The target is TsaE, a tRNA threonylcarbamoyladenosine biosynthesis protein from a Planctomycetota bacterium. The site spans a β-strand and the loops and helices around it.

Target sequence: MNDVSVETASPEATEGIASRLARALDAGDRILLHGDLGGGKTTFVRGLLRGLDHPDPREVASPTFAIHHRYVGGRLPVDHLDLYRLDPGPALSLQGILDPLDDPDSVTAVEWPERLDGLPSNLALEVHLRRDTHRELHRRLHLVFVGARGERLRDVWSAAAGKDTPS

The starting minibinder, of 87 residues: MKDEDKKVILHVQDENYNPIKDIYMTAGEEEENKKKLAKLLGVKPEDIKSLKFFFAKAEGKEYGFLTVKFKRAYGSKEEYLKQLEVL

A model of the two together, with the target as the first chain:
């Protein structure tokens, strides 16, 4: 009921799923992106930015040399966090790195959320991305809609997709 | 030691976290740091509005962080924050 599984055959298809979801996002929604390297997390973020009408998302890469990128100019500001290389302890809270998760005006997308100490408030969606072992461009996305924000997002997304999208 | 004299390493990796290169910075050398970062990002140094460091200690180890704001949206980004290794 509150989760959906989708397989995509290309990065463009993964972006399409994310773009469709992004059209339904509200200010303050939090999205957690789970999965191993090469699973499509950054591709998903690129789709989110496209669906929010941000300018030219071609320069979206995982912030491998940055923990945080802030994107403006679309329908909602987006804070993209990549916690891969961070110590999850008290140093994170002292450094203000997680401040975007308290911003009521932006959407926050978090890669490697395992580094977080607990789930953020206003969590709307967890995305689990997995590569296919035999079809190298294929991804399997497991979307988990969380709480009231997630139920709203799922309902809006499902209504827009009901005529042509399998579940 | 003053923060402006601290030396840091920016470890650059690709999207799969494979190392590409290390970039060395001294926190107080703002003009040189802007040039190095601009080259890395494919922008001009004058596109960078501000480049600020802050430092924190946890469990006996020091961590450096770099915050960059751009004068205009460059591509789809306006600012970023990067953790650095403190020398």
């Amino acid at each position: 009921m509150n989760d959906v599984s989708v397989e995509t055959a290309s990065p463009e298809a993964t972006e399409g799923i994310a773009s469709r979801l992004a059209r339904a996002l509200d200010a303050g929604d939090r999205i957690l992106l789970h999965g191993d390297l090469g699973g499509g997390k950054t591709t998903f973020v690129r789709g989110l930015l496209r669906g929010l009408d941000h300018p030219d998302p071609r320069e979206v890469a995982s912030p491998t040399f940055a923990i945080h990128h802030r994107y403006v100019g679309g329908r909602l500001p987006v804070d993209h966090l990549d916690l891969y290389r961070l110590d999850p302890g008290p140093a994170l809270s002292l450094q203000g790195i997680l401040d975007p998760l308290d911003d009521p005006d932006s959407v926050t997308a978090v890669e490697w959320p395992e580094r977080l100490d607990g789930l953020p408030s206003n969590l709307a969606l967890e995305v689990h991305l997995r590569r296919d072992t035999h079809r190298e461009l294929h991804r399997r996305l497991h979307l988990v809609f969380v709480g009231a924000r997630g139920e709203r997002l799922r309902d809006v997304w499902s209504a827009a997709a009901g005529k042509d999208t399998p579940s | 030691m003053k923060d402006e004299d601290k030396k840091v390493i920016l470890h650059v990796q690709d999207e799969n976290y494979n190392p590409i290169k290390d970039i060395y910075m001294t926190a107080g050398e703002e003009e040189e740091n802007k040039k190095k970062l601009a080259k890395l990002l494919g922008v001009k140094p004058e596109d960078i509005k501000s480049l600020k460091f802050f430092f924190a200690k946890a469990e006996g180890k020091e961590y450096g962080f770099l915050t960059v704001k751009f004068k205009r949206a460059y591509g789809s980004k306006e600012e970023y924050l990067k953790q650095l290794e403190v020398l």

All structures and binding effects here come from a prediction model, not from laboratory measurement.

## Variant 1: Y80L

What does Y80L do in the binder's last strand? By the model, it makes binding far less likely. Tyrosine lies against target A66 and H69, whereas with leucine the binder cannot be placed reliably. Leucine may lack the reach or polar tip this spot needs.

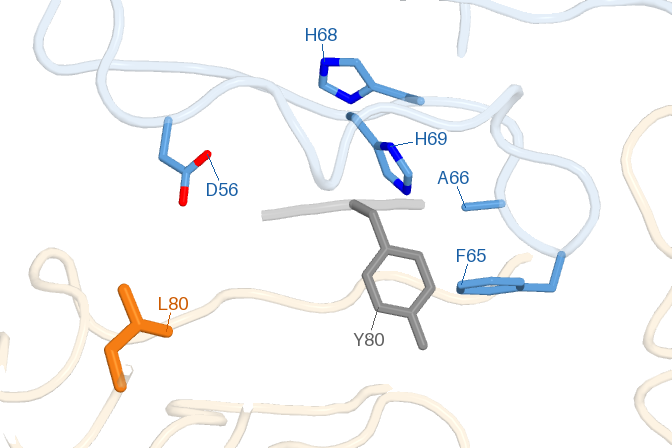
Y80L laid onto the earlier pose near target A66 and H69, with the old side chain gray, the new one orange and target residues blue. In every panel, a dashed line is a polar contact in that particular model; the text counts only contacts that most of the models share.

## Variant 2: L81F

How does the neighboring substitution L81F fare? Predicted binding becomes far less likely. Leucine pairs its backbone with target I67 and H68 and touches I97. Phenylalanine yields no dependable pose, perhaps because its ring crowds the paired strands.

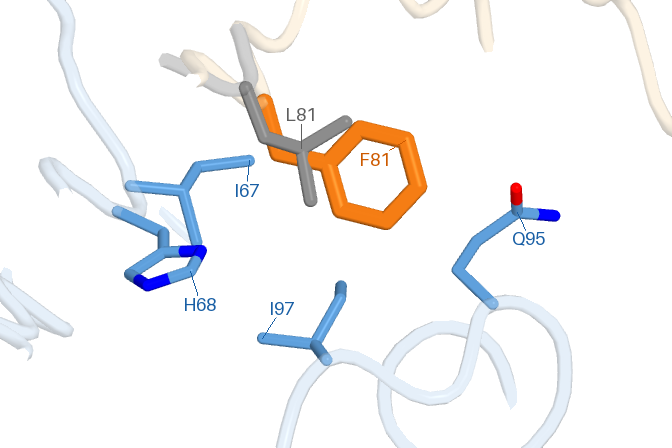
L81F beside target I67, H68 and I97.

## Variant 3: E15Y, Y17R, S76V, E78L

What happens when E15Y, Y17R, S76V and E78L come together? The model finds binding far less likely and settles on no pose. Binder Y17 normally rests against target L37, T64 and Y84 and hydrogen-bonds to D82. Replacing it is a plausible cause, but no substitution is isolated.

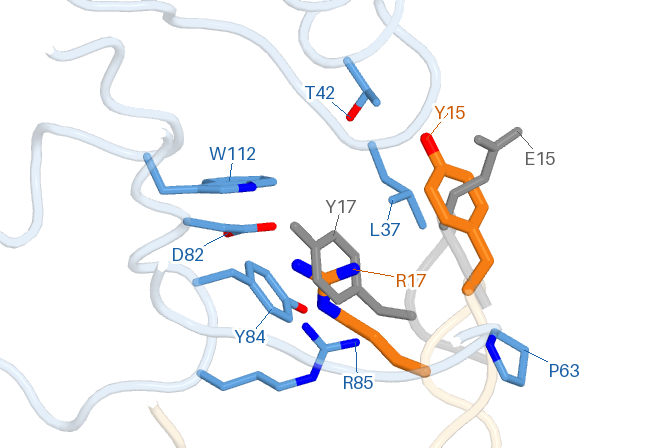
Y17R and E15Y near target L37, P63, D82 and Y84.

## Variant 4: E79H

What follows from E79H in the last strand? The variant is less likely to bind, by the model. Histidine touches target H68 and R70 but loses glutamate's backbone pairing with R70. An acid probably suits that positive neighbor better.

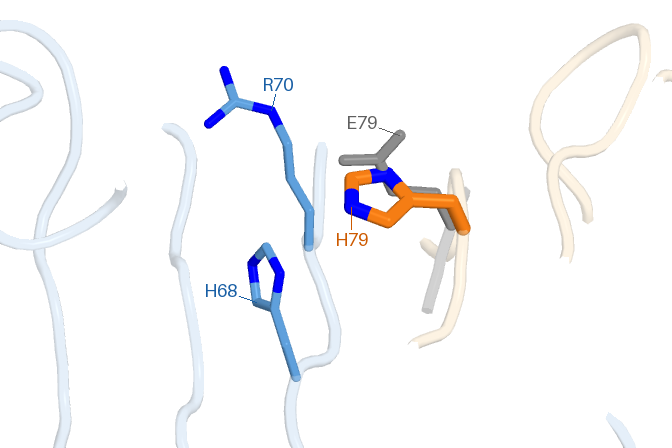
E79H beside target H68 and R70.

## Variant 5: S76V

And S76V by itself? The modelled likelihood of binding falls. Valine still touches target P55 and Y71, but lacks serine's hydroxyl and loses the hydrogen bond to the P55 backbone, which may explain the drop.

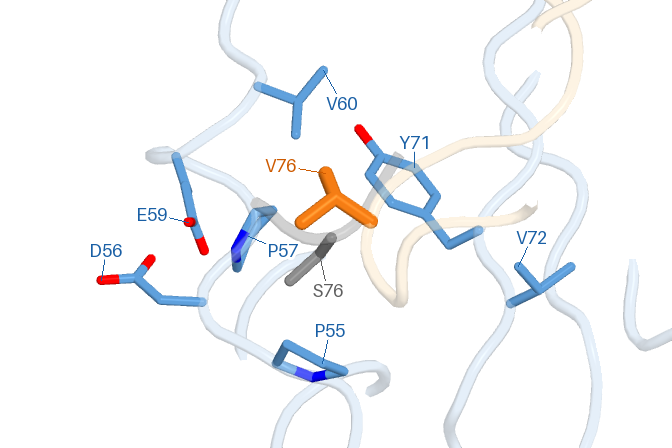
S76V near target P55 and Y71.

## Variant 6: K71R

What comes of K71R, in the binder's fourth strand? The model rates it more likely to bind, and it becomes the running best. Neither side chain steadily touches the target, so local contacts do not explain this. Elsewhere, binder Q13 pairs backbones with target T64, and binder Y17 reaches target F65.

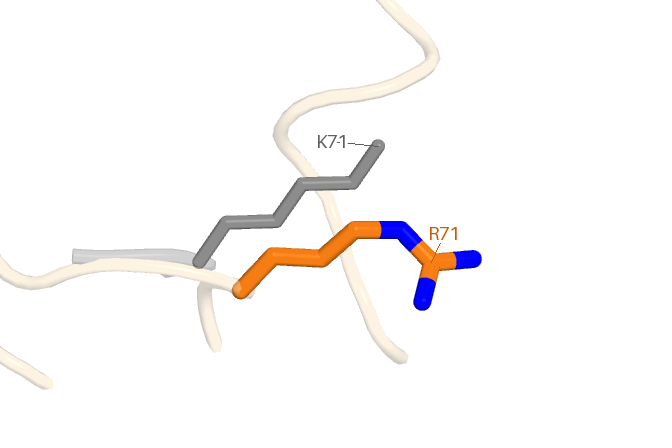
K71R, with no target residue close enough to draw.

## Variant 7: Y80L

How does Y80L behave with K71R present? Binding is again far less likely, by the model. Tyrosine's fit against target A66 and H69 gives way to an uncertain pose, so leucine is disfavored in both backgrounds.

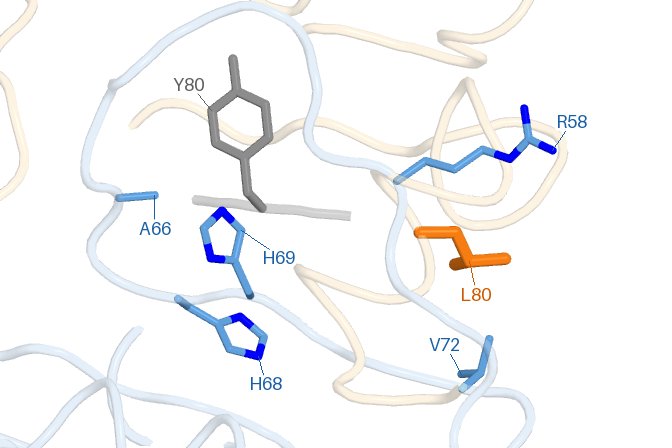
Y80L laid onto the earlier pose near target A66, H68 and H69.

## Variant 8: Q13E, K77R, Y80K, K82Y

What is the joint effect of Q13E, K77R, Y80K and K82Y? This variant is more likely to bind, by the model, and all four carry forward.

Binder E13 turns a hydrogen bond with target R85 into a salt bridge, and its backbone pairing moves from target T64 to F65. Binder R77 keeps a salt bridge to target E59, and binder K80 adds another while still touching target H69. Binder Y82 retains contact with target A66 but loses a hydrogen bond to target F65.

Charge matching may help, though no single substitution can take credit. Position 80 evidently need not be aromatic: lysine, like tyrosine, is long with a polar tip.

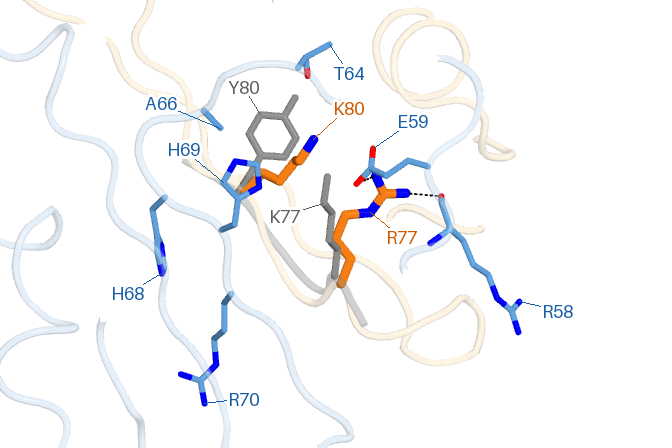
K77R and Y80K near target E59, A66 and H69.

## Variant 9: L41Q

What does L41Q do in the binder's helix? It lowers the predicted chance of binding. Leucine only grazes target T64, and glutamine makes no lasting contact. Binder E13 loses its backbone pairing with target F65, so the effect may be indirect.

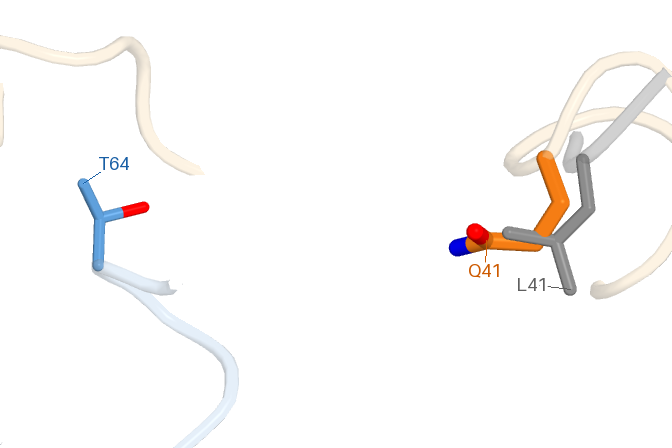
L41Q near target T64.

## Variant 10: Q83E

How does the similarly shaped exchange Q83E turn out? The model judges binding less likely. Both residues touch target I67, though a charge may sit poorly beside that nonpolar side chain. Binder E13 again loses its pairing with target F65.

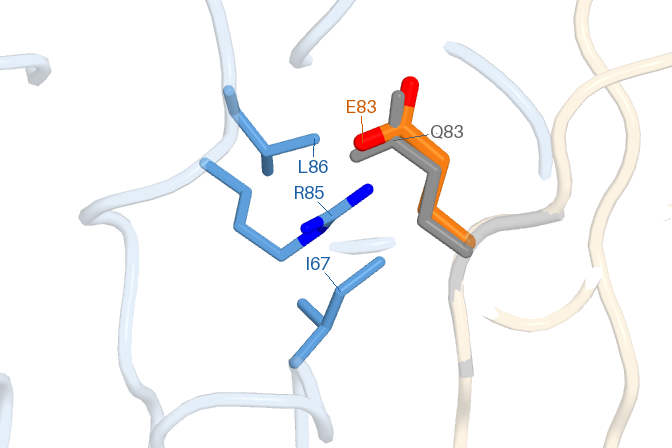
Q83E near target I67, R85 and L86.

## Variant 11: S76G

What happens when S76G removes a side chain? Binding is less likely, by the model. Glycine keeps the backbone pairing with target V72 but gives up both the contact and the hydrogen bond with target P55. As with valine, the missing hydroxyl may matter.

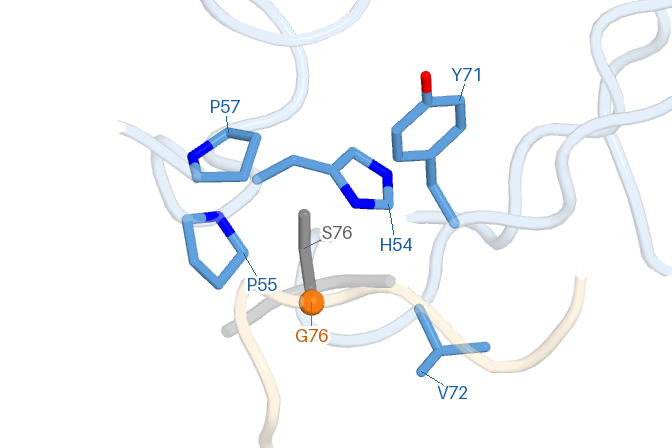
S76G near target P55, Y71 and V72.

## Variant 12: L81M

What about the flexible side chain of L81M? The predicted likelihood of binding drops. Methionine preserves backbone pairing with target I67 and H68, but no longer nestles against H68 or I97. Leucine's branched shape seems to fit better than either methionine or phenylalanine.

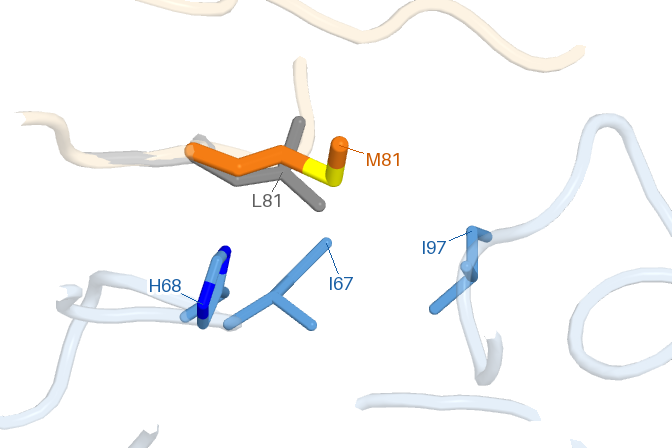
L81M beside target I67, H68 and I97.

## Variant 13: E59D, Y74M, E78Y, Y82K

How do the binder substitutions E59D, Y74M, E78Y and Y82K fare together? The model makes this variant less likely to bind. Binder Y78 touches target H69 but forfeits glutamate's salt bridge and backbone pairing with target R70. Binder D59 loosens from target P90, M74 skims target E59, and K82 shifts from target A66 to F65. The R70 losses look costly but are not isolated.

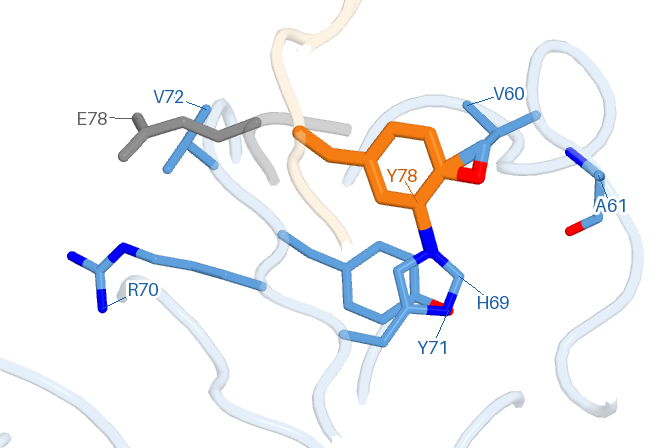
E78Y near target H69, R70 and V72.

## Variant 14: E13R, Y17L, G42N, E78D

What results from E13R, Y17L, G42N and E78D? By the model, binding is far less likely. Binder R13 puts a positive charge beside target R85, replacing a salt bridge. Binder L17 keeps nonpolar contacts but loses tyrosine's hydrogen bonds to target D82, W112 and R85. Binder D78 preserves its contacts and N42 has no steady ones, so the first two substitutions are the likelier causes.

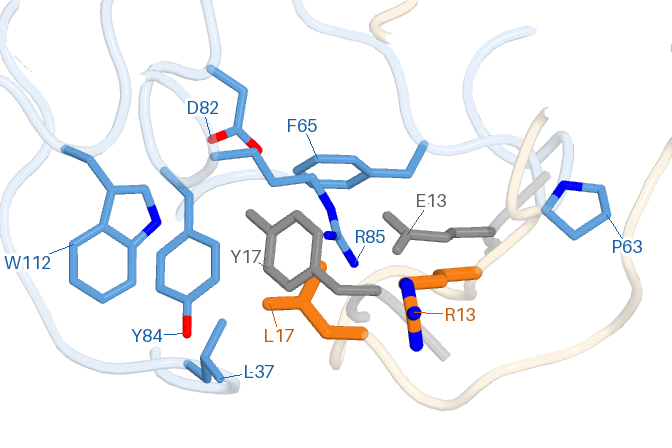
Y17L and E13R near target D82, Y84, R85 and W112.

## Variant 15: E15F, Y17H, F65W, S76D

And the binder combination E15F, Y17H, F65W and S76D? Its modelled chance of binding falls sharply. Binder F15 loses a salt bridge to target R46, while H17 still bonds to target D82 but misses W112. Binder W65 shifts from target I67 and L94 toward A91 and Q95, and D76 leaves target P55. Any of these could contribute.

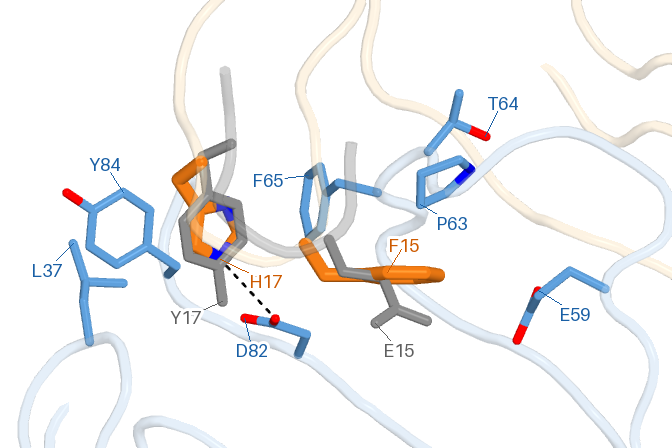
Y17H and E15F near target L37, P63, D82 and Y84.

## Variant 16: Y74N

What does Y74N do in a binder loop? It makes binding far more likely, by the model, and becomes the running best. Tyrosine merely brushes target R58, whereas asparagine sits against target E59. Backbone pairing with target V72 passes from binder S76 to R77, which loses its salt bridge to target E59, and binder E15 gains contact with target T42. The smaller polar residue may let the adjoining strand settle into a new alignment.

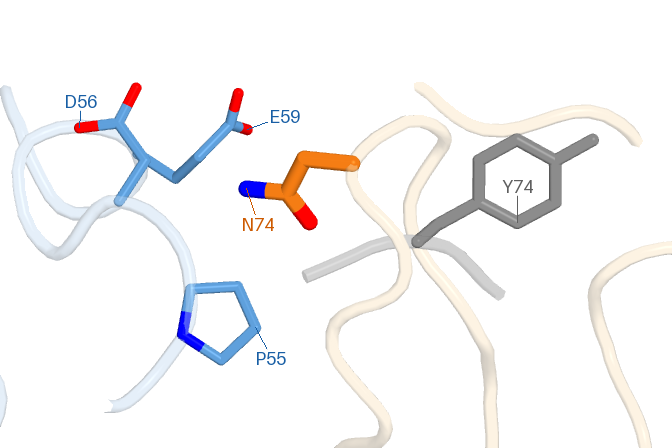
Y74N near target P55, D56 and E59, with the old binder laid onto the new pose.

## The resulting design

Variant 16 is the best overall, carrying Q13E, K71R, Y74N, K77R, Y80K and K82Y. It is far more likely to bind than the start, by the model, and its interface is predicted with confidence.

Final sequence: MKDEDKKVILHVEDENYNPIKDIYMTAGEEEENKKKLAKLLGVKPEDIKSLKFFFAKAEGKEYGFLTVKFRRANGSREEKLYQLEVL

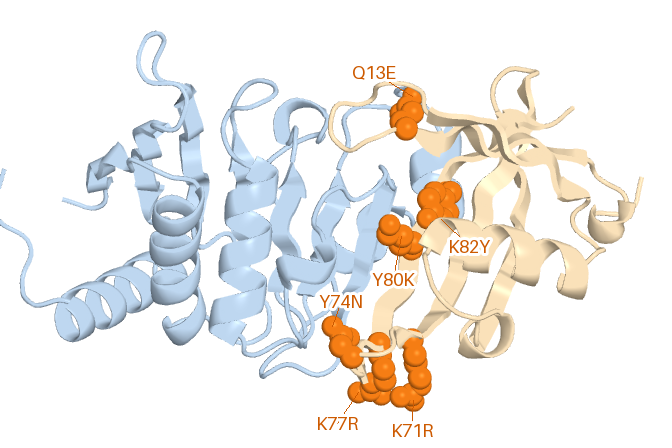
The final complex, with the target pale blue, the binder pale orange and side chains that differ from the start as orange spheres.

## What this target wants

The predictions favor a binder strand, residues 77 to 81, whose backbone pairs with target I67, H68, R70 and V72. Along it, they favor glutamate at 79 facing target R70, a long, polar-tipped residue at 80 by target H69, and leucine at 81 against target I67 and I97. Just before it, small polar N74 and S76 are preferred.

In a second patch, binder Y17 lies among target L37, F65 and Y84 and hydrogen-bonds to D82 and W112, while binder E13 complements target R85. The evidence for both comes from contacts and combined substitutions. Arginine at binder 71 is favored for reasons that remain unclear.

In the binder, the predictions argue against leucine at 80, phenylalanine or methionine at 81, histidine at 79, valine or glycine at 76, glutamate at 83 and glutamine at 41. More tentatively, they warn against replacing Y17 or placing a positive charge beside target R85.